Researcher: The surface this antibody Fv covers is a patch of strand residues, together with the end of a helix and the loop that follows it. It belongs to a bacterial DUF1659 domain-containing protein.

The target sequence is: MALQSLPYNSRLILRVQIGVQSGNPVLRNRSFNNVKPNAPDEAVYVVAQTLGNLQKYPVVKVVRTNDEELVEV

The starting design is: VH: QVELVQSGAEVKKPGESLKISCKGSGYTFDYIWIGWVRQAPGKGLEWMGIINLGNSNTRYSPSFQGQVTISADKSISTAYLQWSSLKASDTAMYYCARDKPESIDFVLDYWGQGTLVTVSS VL: DIALTQPASVSGSPGQSITISCTGTSSDIGDYGEFSWYQQHPGKAPKLMIYENSKRPSGVSNRFSGSKSGNTASLTISGLQAEDEADYYCSSEAGFGYYAVFGGGTKLTVL

Modelled complex:
């Protein structure tokens, strides 16, 4: 059986810390669609840093999510 | 109890400088943001810019970048809006407002009473 | 670059429900933008009524509700009362969160 993984969609998630409650950080996510599926992680991270500098709150985690279509060849 | 108290109304001539103030009380956040909003007579609200009182980080809407200076004095919890050379078109009501701390976006939850600036020959 | 478009005026009768729309003209708003709504009576400072599309600050009547679909936010006022007659402004982030903008405002008349 021969399968291919075809990149289909990618999203960038910036997790920001908006406060502290009872000693635990309060976190919120900002999602940015429109990430080219084949973009290398290094390039995506540079974009994440640029977007992070525009946010009201500091970014504590950068997450990339990737969707792939699995097809039989 | 959050309160924002602005300096009094101003009557000025074109070309004069002006600095108006917004003093906050009733909150303890080191990194609170204070925004400035313009409203020309009979017109809508215009978002001008915002400053973090804790570190003086300042952001302007593009329409106001280079047109005014926003500054702060953390030691007295005061934000300022300043013109180097007033124009008649600067005649407006100017509000300061506090950014809501728990909101992910800039959202103005408490407002000062406004400072009316009149610029006329 | 971002503009928020509101109708210039809306009207309703006491006890009715009305909805004020606010539409963004940039993709910056459509995917991630959150809307807030402000009420302003003549001669007074604005008051925050809705933030993060649908949340009410403490002290705001549950007659006011907000929603968002795509680039369009809606403020709905149910059980309309005379004191609801005011100007209403939407607001949303711009520049990917760097600043914010207001809509042009909507005058609500209660007939």
């Amino acid at each position: 059986m021969a399968l291919q993984s075809l990149p289909y969609n990618s999203r960038l998630i910036l997790r920001v810390q908006i406060g502290v409650q009872s000693g635990n950080p309060v976190l919120r996510n900002r999602s940015f669609n429109n990430v080219k599926p084949n973009a290398p992680d290094e390039a995506v991270y540079v974009v994440a840093q640029t977007l992070g500098n525009l946010q009201k709150y500091p970014v504590v985690k950068v997450v990339r999510t990737n969707d792939e279509e699995l097809v039989e060849v | 109890q959050v309160e924002l108290v602005q300096s009094g109304a101003e009557v000025k001539k074109p070309g004069e400088s002006l600095k108006i103030s917004c003093k906050g009380s009733g909150y303890t956040f080191d990194y609170i943001w204070i925004g400035w909003v313009r409203q020309a007579p009979g017109k809508g609200l215009e978002w001008m810019g915002i400053i973090n009182l804790g570190n003086s980080n300042t952001r302007y809407s593009p329409s106001f970048q280079g047109q005014v200076t926003i500054s702060a004095d953390k030691s007295i919890s005061t934000a300022y809006l300043q013109w180097s050379s007033l124009k008649a078109s600067d005649t407006a009501m100017y509000y300061c407002a506090r950014d809501k701390p728990e909101s992910i976006d800039f959202v103005l939850d408490y407002w000062g009473q406004g400072t009316l600036v009149t610029v006329s020959s | 670059d971002i503009a928020l478009t509101q109708p210039a005026s809306v009207s309703g009768s006491p006890g009715q429900s009305i909805t004020i729309s606010c539409t963004g003209t940039s993709s910056d708003i459509g995917d991630y933008g959150e809307f807030s709504w402000y009420q302003q009576h003549p001669g007074k400072a604005p008051k925050l009524m809705i933030y993060e599309n649908s949340k009410r600050p403490s002290g705001v009547s549950n007659r006011f509700s907000g929603s968002k679909s795509g680039n369009t936010a809606s403020l709905t006022i149910s059980g309309l009362q005379a004191e609801d007659e005011a100007d209403y402004y939407c607001s949303s982030e711009a520049g990917f969160g760097y600043y914010a903008v207001f809509g042009g405002g909507t005058k609500l008349t209660v007939l």

How does the antibody sit on that surface?

Modeller: The structures and binding effects here are all model predictions, so experiments might show something different. H: and L: mark the antibody's heavy and light chains, target residues have no prefix, and numbering is sequential along each chain.

CDR-H3 gathers around Lys56 in the target loop and reaches across to Val16, Arg28 and Arg30 on the strands. CDR-H2 meets the backbone of Leu54 and Gln55. The light chain forms salt bridges with Arg28 and Arg30, and lays aromatic rings against Phe32, Leu51 and Leu54. Each candidate is compared with the template, meaning the best design so far.

Researcher: If H:Ile104→Glu were adopted, would it be worth keeping?

Modeller: No, predicted binding declines sharply. In CDR-H3, H:Ile104 rests against Val16, Arg28 and Arg30, whereas the glutamate candidate has no reliable bound pose. An acid might seem suited to nearby arginines, but their stems are nonpolar, and with Val16 they probably favor a hydrophobic neighbor.

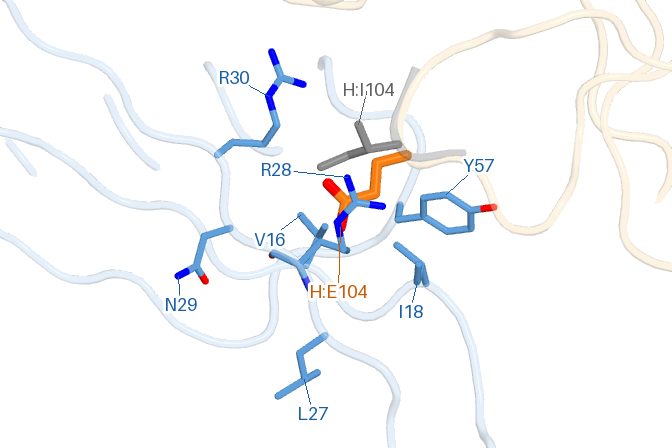
H:Ile104→Glu is laid onto the template's pose near Val16, Arg28 and Arg30, with the old side chain gray, the new one orange and target residues blue. Each close-up shows one of several predicted models, with close polar atoms joined by dashes; some don't hold up in repeat predictions, and the text doesn't count them.

Researcher: Would H:Arg59→Leu hurt how the antibody sticks to the target?

Modeller: Yes, it's predicted to hurt badly. This CDR-H2 arginine hydrogen-bonds to the backbone of Leu54 and Gln55, where the helix ends. With leucine, the antibody's placement is uncertain. A leucine side chain cannot donate hydrogen bonds, which may account for the loss.

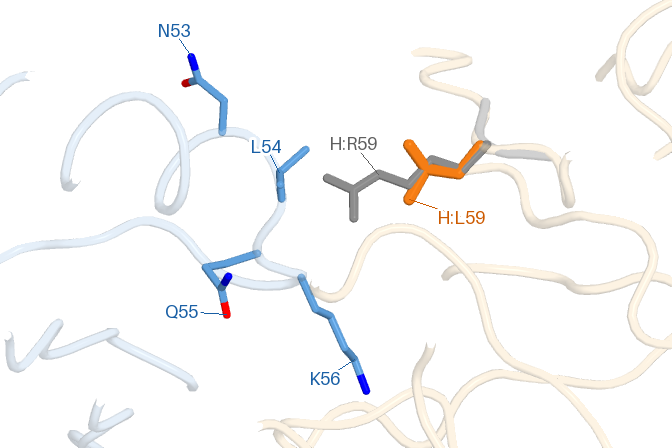
H:Arg59→Leu is overlaid on the template's pose beside Leu54 and Gln55.

Researcher: What happens to binding with H:Asp99→Gly + H:Phe106→Leu?

Modeller: It is expected to deteriorate greatly. Both CDR-H3 residues engage Lys56, the aspartate through a salt bridge and the phenylalanine through packing. No dependable complex emerges for this candidate. Removing the lysine's charge partner and reducing its cover could each be costly, and the pair doesn't separate them.

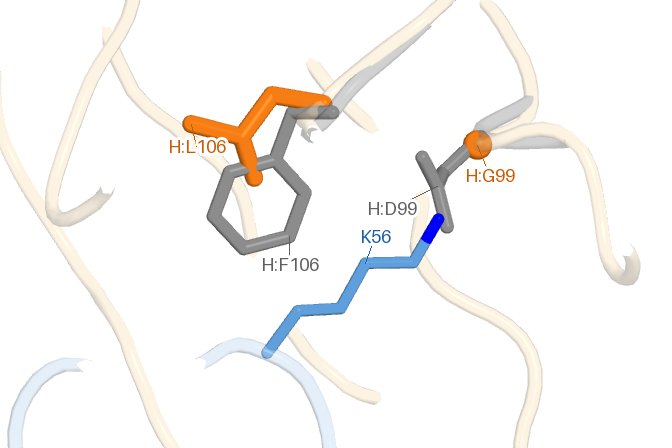
H:Asp99→Gly + H:Phe106→Leu is shown on the template's pose around Lys56.

Researcher: Would H:Ile104→Asp + H:Phe106→Tyr be worth keeping?

Modeller: No, computed binding falls steeply, and the pose is too uncertain to assign new contacts. Aspartate puts a charge where isoleucine lies against Val16 and the arginines, while tyrosine adds a hydroxyl to the ring beside Lys56. The glutamate result makes the aspartate a suspect, though tyrosine may contribute.

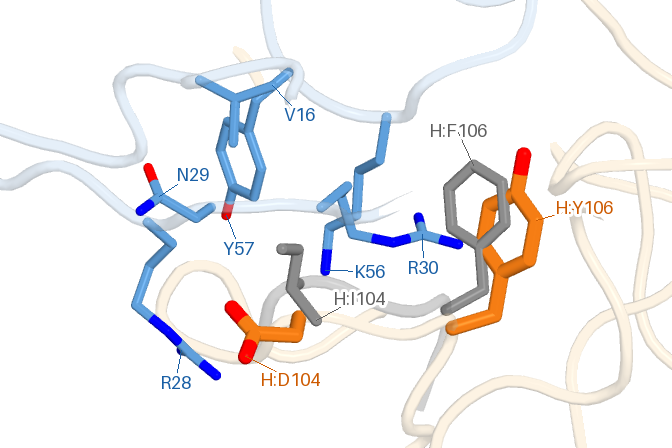
H:Ile104→Asp + H:Phe106→Tyr is laid onto the template's pose near Val16, Arg28, Arg30 and Lys56.

Researcher: Would H:Arg59→Phe + H:Ser103→Trp hurt binding?

Modeller: Yes, severely, according to the prediction. In the template, H:Arg59 bonds to the backbone of Leu54 and Gln55, and H:Ser103 in CDR-H3 bonds through its own backbone to Lys56. The candidate cannot be placed with confidence. Phenylalanine lacks arginine's donors and tryptophan may crowd the loop, but neither can be singled out.

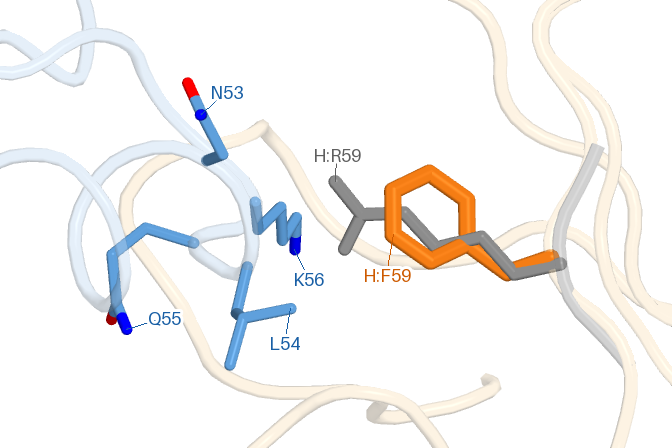
H:Arg59→Phe is overlaid on the template's pose near Leu54, Gln55 and Lys56.

Researcher: What happens when the antibody carries L:Tyr32→Asp?

Modeller: Predicted binding improves, and this becomes the template. The CDR-L1 tyrosine leans on Phe32, whereas aspartate sits against Ser31 and hydrogen-bonds to its backbone. Elsewhere, L:Glu34 gains a salt bridge with Arg28, and the positive L:Lys55 is no longer close to that arginine. The benefit plausibly combines the backbone bond with better charge pairing along the strand.

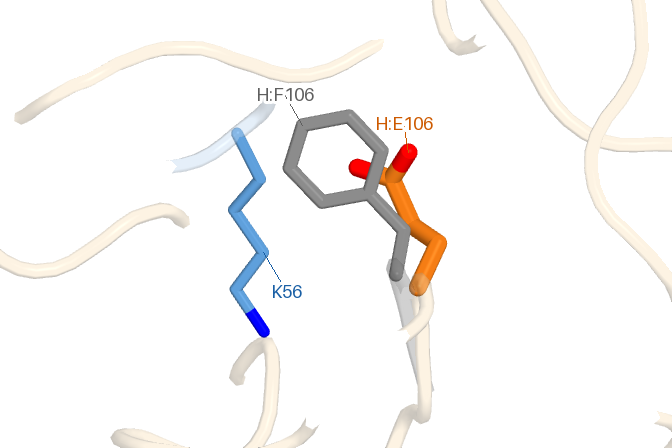
H:Phe106→Glu is laid onto the template's pose beside Lys56.

Researcher: Taking a step back to the starting design, what about H:Phe106→Glu, the candidate that precedes L:Tyr32→Asp?

Modeller: Binding is predicted to deteriorate greatly against the starting design, so it is not carried forward. The phenylalanine ring lies against Lys56, and glutamate leaves no trustworthy pose. That lysine already has H:Asp99 as a charge partner, so nonpolar cover probably serves it better than another acid. The template therefore differs from the start only by L:Tyr32→Asp.

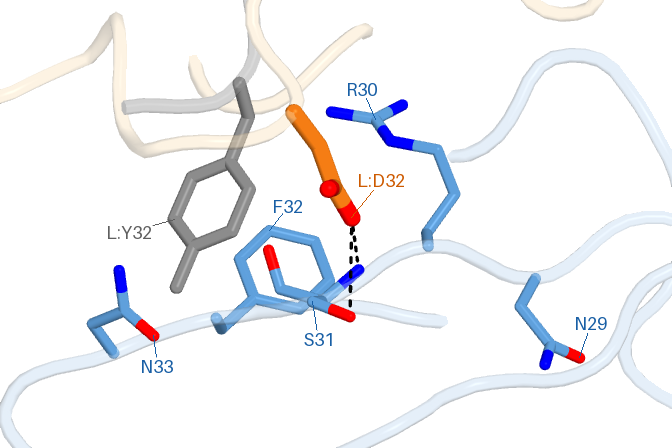
L:Tyr32→Asp is shown with Arg30, Ser31, Phe32 and Asn33.

Researcher: Would H:Pro101→Tyr + L:Tyr98→Ile hurt this template's hold on the target?

Modeller: Yes, it's predicted to hurt a great deal. H:Pro101 in CDR-H3 only grazes Tyr57, while L:Tyr98 in CDR-L3 rests on Leu54. The candidate's binding arrangement is unresolved. Losing proline could loosen the heavy-chain loop, and isoleucine could fit the helix less well, so either substitution might be responsible.

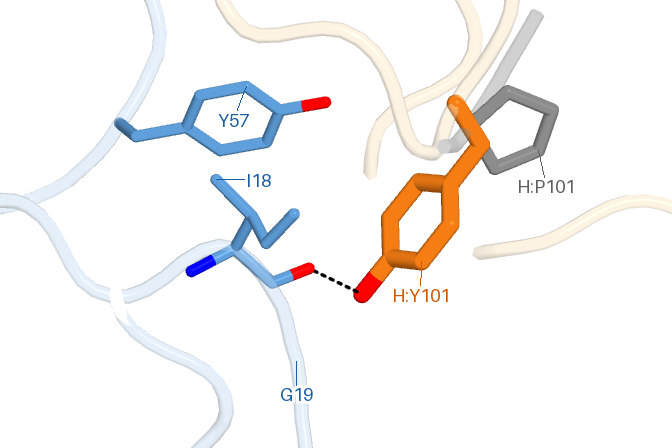
H:Pro101→Tyr is shown near Ile18, Gly19 and Tyr57.

Researcher: What happens to binding with H:Arg59→Gln?

Modeller: Modelled binding deteriorates sharply. With no reliable pose, there is no evidence that the bonds to Leu54 and Gln55 survive. Glutamine can donate hydrogen bonds, so polarity alone seems insufficient. Arginine's reach and positive charge probably suit the backbone carbonyls at this helix end.

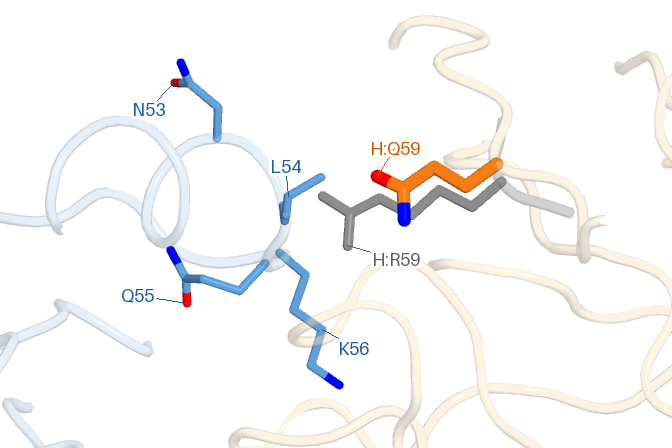
H:Arg59→Gln is shown beside Leu54 and Gln55.

Researcher: With L:Asp32 in place, would H:Ile104→Glu be worth adopting?

Modeller: No, predicted binding again declines steeply. Isoleucine still lies against Val16, Arg28 and Arg30 in this template, and glutamate again leaves the complex ill defined. The light-chain substitution apparently does nothing to make an acid acceptable here.

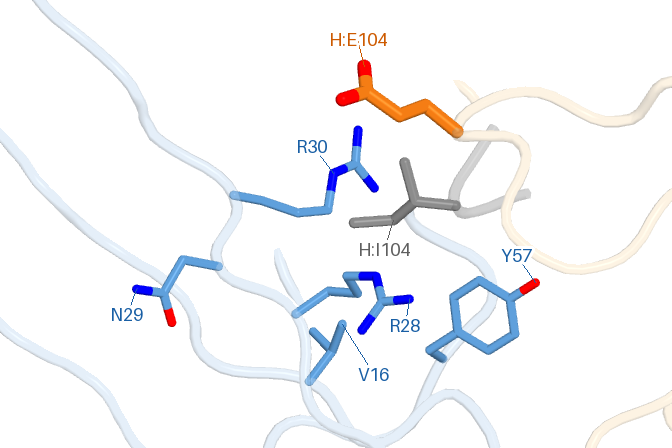
H:Ile104→Glu is shown among Val16, Arg28, Arg30 and Tyr57.

Researcher: Would H:Ile104→Pro hurt binding?

Modeller: No, the prediction shows no real effect, and the template stays. Proline keeps the packing against Arg28 but gives up that against Val16 and Arg30. Meanwhile, L:Asp31 comes against Asn33 and L:Asp32 forms a salt bridge with Arg30. Those gains may offset the smaller nonpolar footprint.

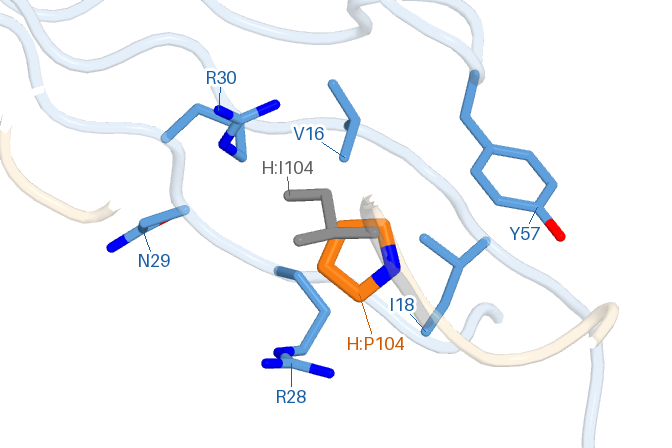
H:Ile104→Pro is shown near Val16, Arg28 and Arg30.

Researcher: What happens with H:Ile104→Trp + L:Phe96→Trp?

Modeller: Binding is expected to be far weaker. In the template, H:Ile104 covers its strand patch, while L:Phe96 in CDR-L3 nestles among Phe32, Leu51 and Leu54 and bonds through its backbone to Gln55. The candidate yields no convincing pose. Tryptophan may be too bulky at either site, or at both.

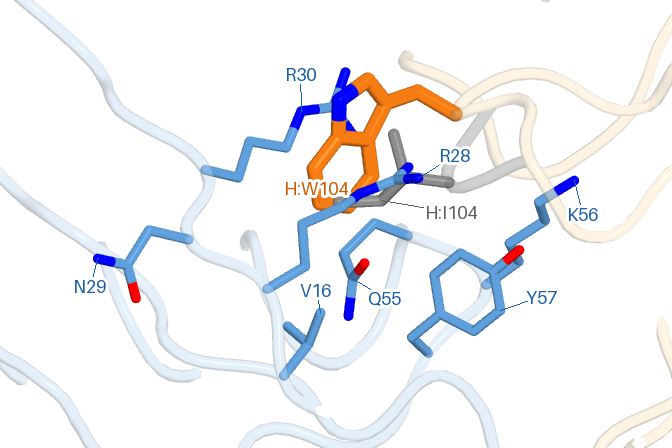
H:Ile104→Trp is shown with Val16, Arg28, Arg30 and Lys56.

Researcher: If H:Arg59→Thr were adopted, would it be worth keeping?

Modeller: No, computed binding drops heavily, and the antibody's position is in doubt. Threonine is probably too short to replace arginine's bonds to the Leu54 and Gln55 backbone. Like leucine and glutamine, it also lacks the positive charge.

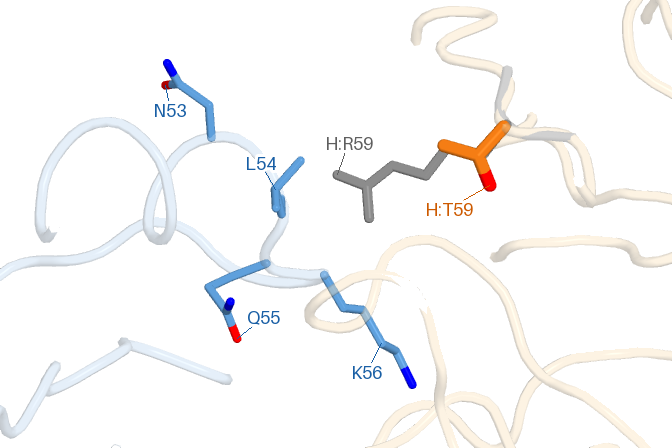
H:Arg59→Thr is laid onto the template's pose beside Leu54 and Gln55.

Researcher: Would H:Ile104→Met hurt how the antibody sticks?

Modeller: No, little change is predicted, so the template keeps isoleucine. Methionine touches the same residues, Val16, Arg28 and Arg30. Together with proline, it suggests that the site accepts various nonpolar side chains of moderate size.

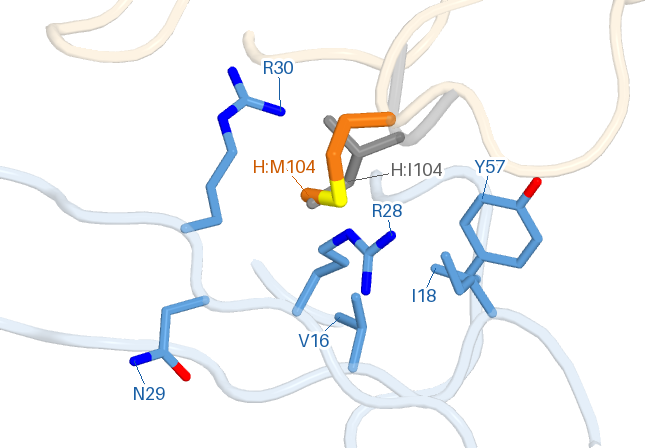
H:Ile104→Met is shown near Val16, Ile18, Arg28 and Arg30.

Researcher: What happens when the antibody carries H:Glu102→Met + L:Ala100→Val?

Modeller: Predicted binding improves, and both substitutions enter the template. In CDR-H3, glutamate only brushes Ile18, Arg28 and Tyr57, whereas methionine settles against Val26 and makes a backbone hydrogen bond to Tyr57. H:Ile104 also gains a backbone bond to Arg30. The CDR-L3 position has no persistent target contact with either alanine or valine. The contacts point toward methionine, but an indirect contribution from valine remains possible.

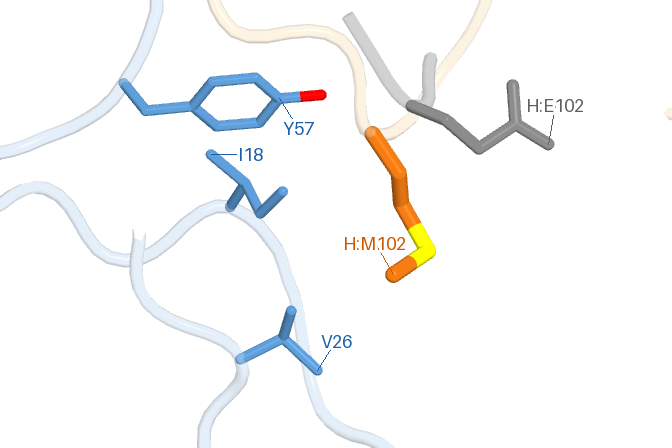
H:Glu102→Met is shown with Ile18, Val26 and Tyr57.

Researcher: Would H:Met102→Asp be worth keeping?

Modeller: No, modelled binding declines, so methionine stays. Aspartate loses the Val26 packing and the backbone bond to Tyr57, and merely skims Ile18, Arg28 and Tyr57. The H:Ile104 bond to Arg30 goes too. H:Asp99 gains packing against Lys56 and H:Pro101 a backbone bond to Tyr57, apparently without compensating. Since L:Val100 is still present, this supports a preference for a nonpolar side chain over an acid at the heavy-chain position.

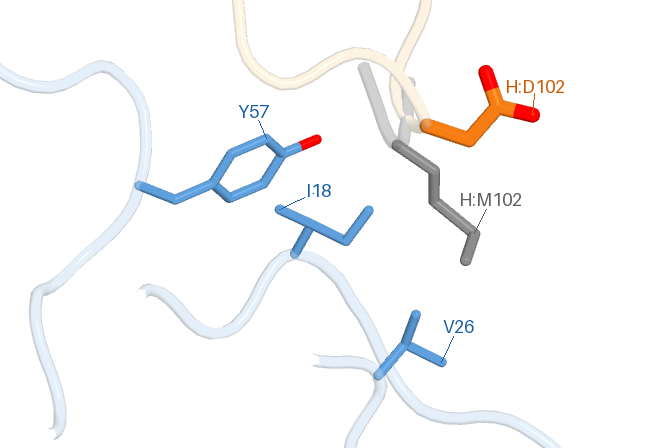
H:Met102→Asp is shown beside Ile18, Val26 and Tyr57.

Researcher: Would L:Glu93→Arg hurt binding?

Modeller: No, it's actually predicted to help, and it joins the template. This CDR-L3 glutamate forms a salt bridge with Arg30, while the new arginine lies against Arg30 despite their like charges. Arg30 loses its salt bridge with H:Asp105 and its bond to the H:Ile104 backbone, but gains a salt bridge with L:Asp32 and a bond to the L:Phe96 backbone. L:Tyr98 also forms a backbone-to-backbone hydrogen bond with Leu54. The local charges don't explain the improvement, so the wider rearrangement may outweigh the repulsion.

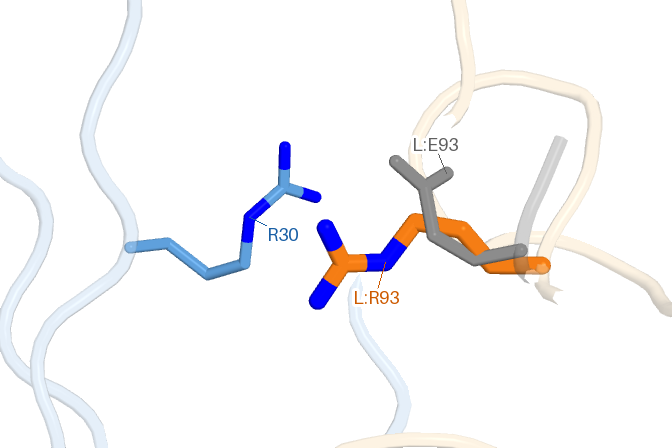
L:Glu93→Arg is shown next to Arg30.

Researcher: What happens to binding with H:Phe106→Asp?

Modeller: It is predicted to deteriorate greatly, and the template is unchanged. The ring that lies against Lys56 is gone, and no reliable pose remains. As with glutamate, an opposite charge seems a poor replacement for packing against this lysine.

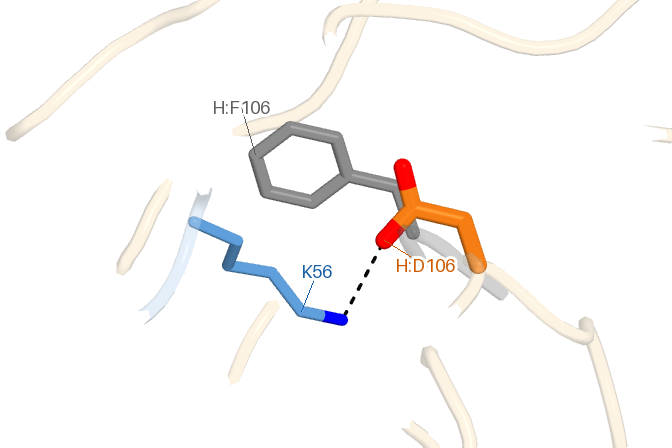
H:Phe106→Asp is shown next to Lys56.

Researcher: Which design ranks highest overall?

Modeller: The one carrying H:Glu102→Met + L:Tyr32→Asp + L:Glu93→Arg + L:Ala100→Val. Its predicted binding is far better than the starting design's, and its interface is modelled with confidence.

Its sequence is: VH: QVELVQSGAEVKKPGESLKISCKGSGYTFDYIWIGWVRQAPGKGLEWMGIINLGNSNTRYSPSFQGQVTISADKSISTAYLQWSSLKASDTAMYYCARDKPMSIDFVLDYWGQGTLVTVSS VL: DIALTQPASVSGSPGQSITISCTGTSSDIGDDGEFSWYQQHPGKAPKLMIYENSKRPSGVSNRFSGSKSGNTASLTISGLQAEDEADYYCSSRAGFGYYVVFGGGTKLTVL

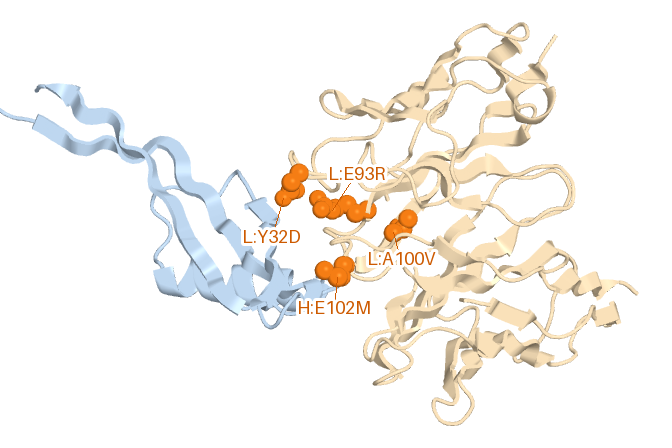
The whole final complex is shown with the target pale blue, the binder pale orange and the side chains that differ from the start as orange spheres.

Researcher: So what does this target want from a binder?

Modeller: At the helix end and loop, the predictions favor H:Arg59 as a long, positive donor to the Leu54 and Gln55 backbone, and the H:Phe106 ring against Lys56. The best design also retains the H:Asp99 salt bridge, the CDR-H3 backbone bonds to Lys56, and the aromatic L:Phe96 and L:Tyr98 against the helix, though their individual contributions are not isolated.

On the strands, the predictions favor moderately sized nonpolar side chains: isoleucine or methionine at the H:Ile104 position, with proline tolerated, and H:Met102 against Ile18 and Val26. They also favor the small acid L:Asp32 beside Arg30 and Ser31, accompanied by L:Glu34 pairing with Arg28. L:Arg93 is preferred in that setting, though its benefit may depend on those neighbors.

They argue against acids in place of H:Met102, H:Ile104 or H:Phe106, shorter neutral replacements for H:Arg59, and tryptophans at H:Ile104 and L:Phe96 together. Although this surface is rich in positive charge, the predictions favor covering its nonpolar parts and bonding to its backbone over simply adding negative charge.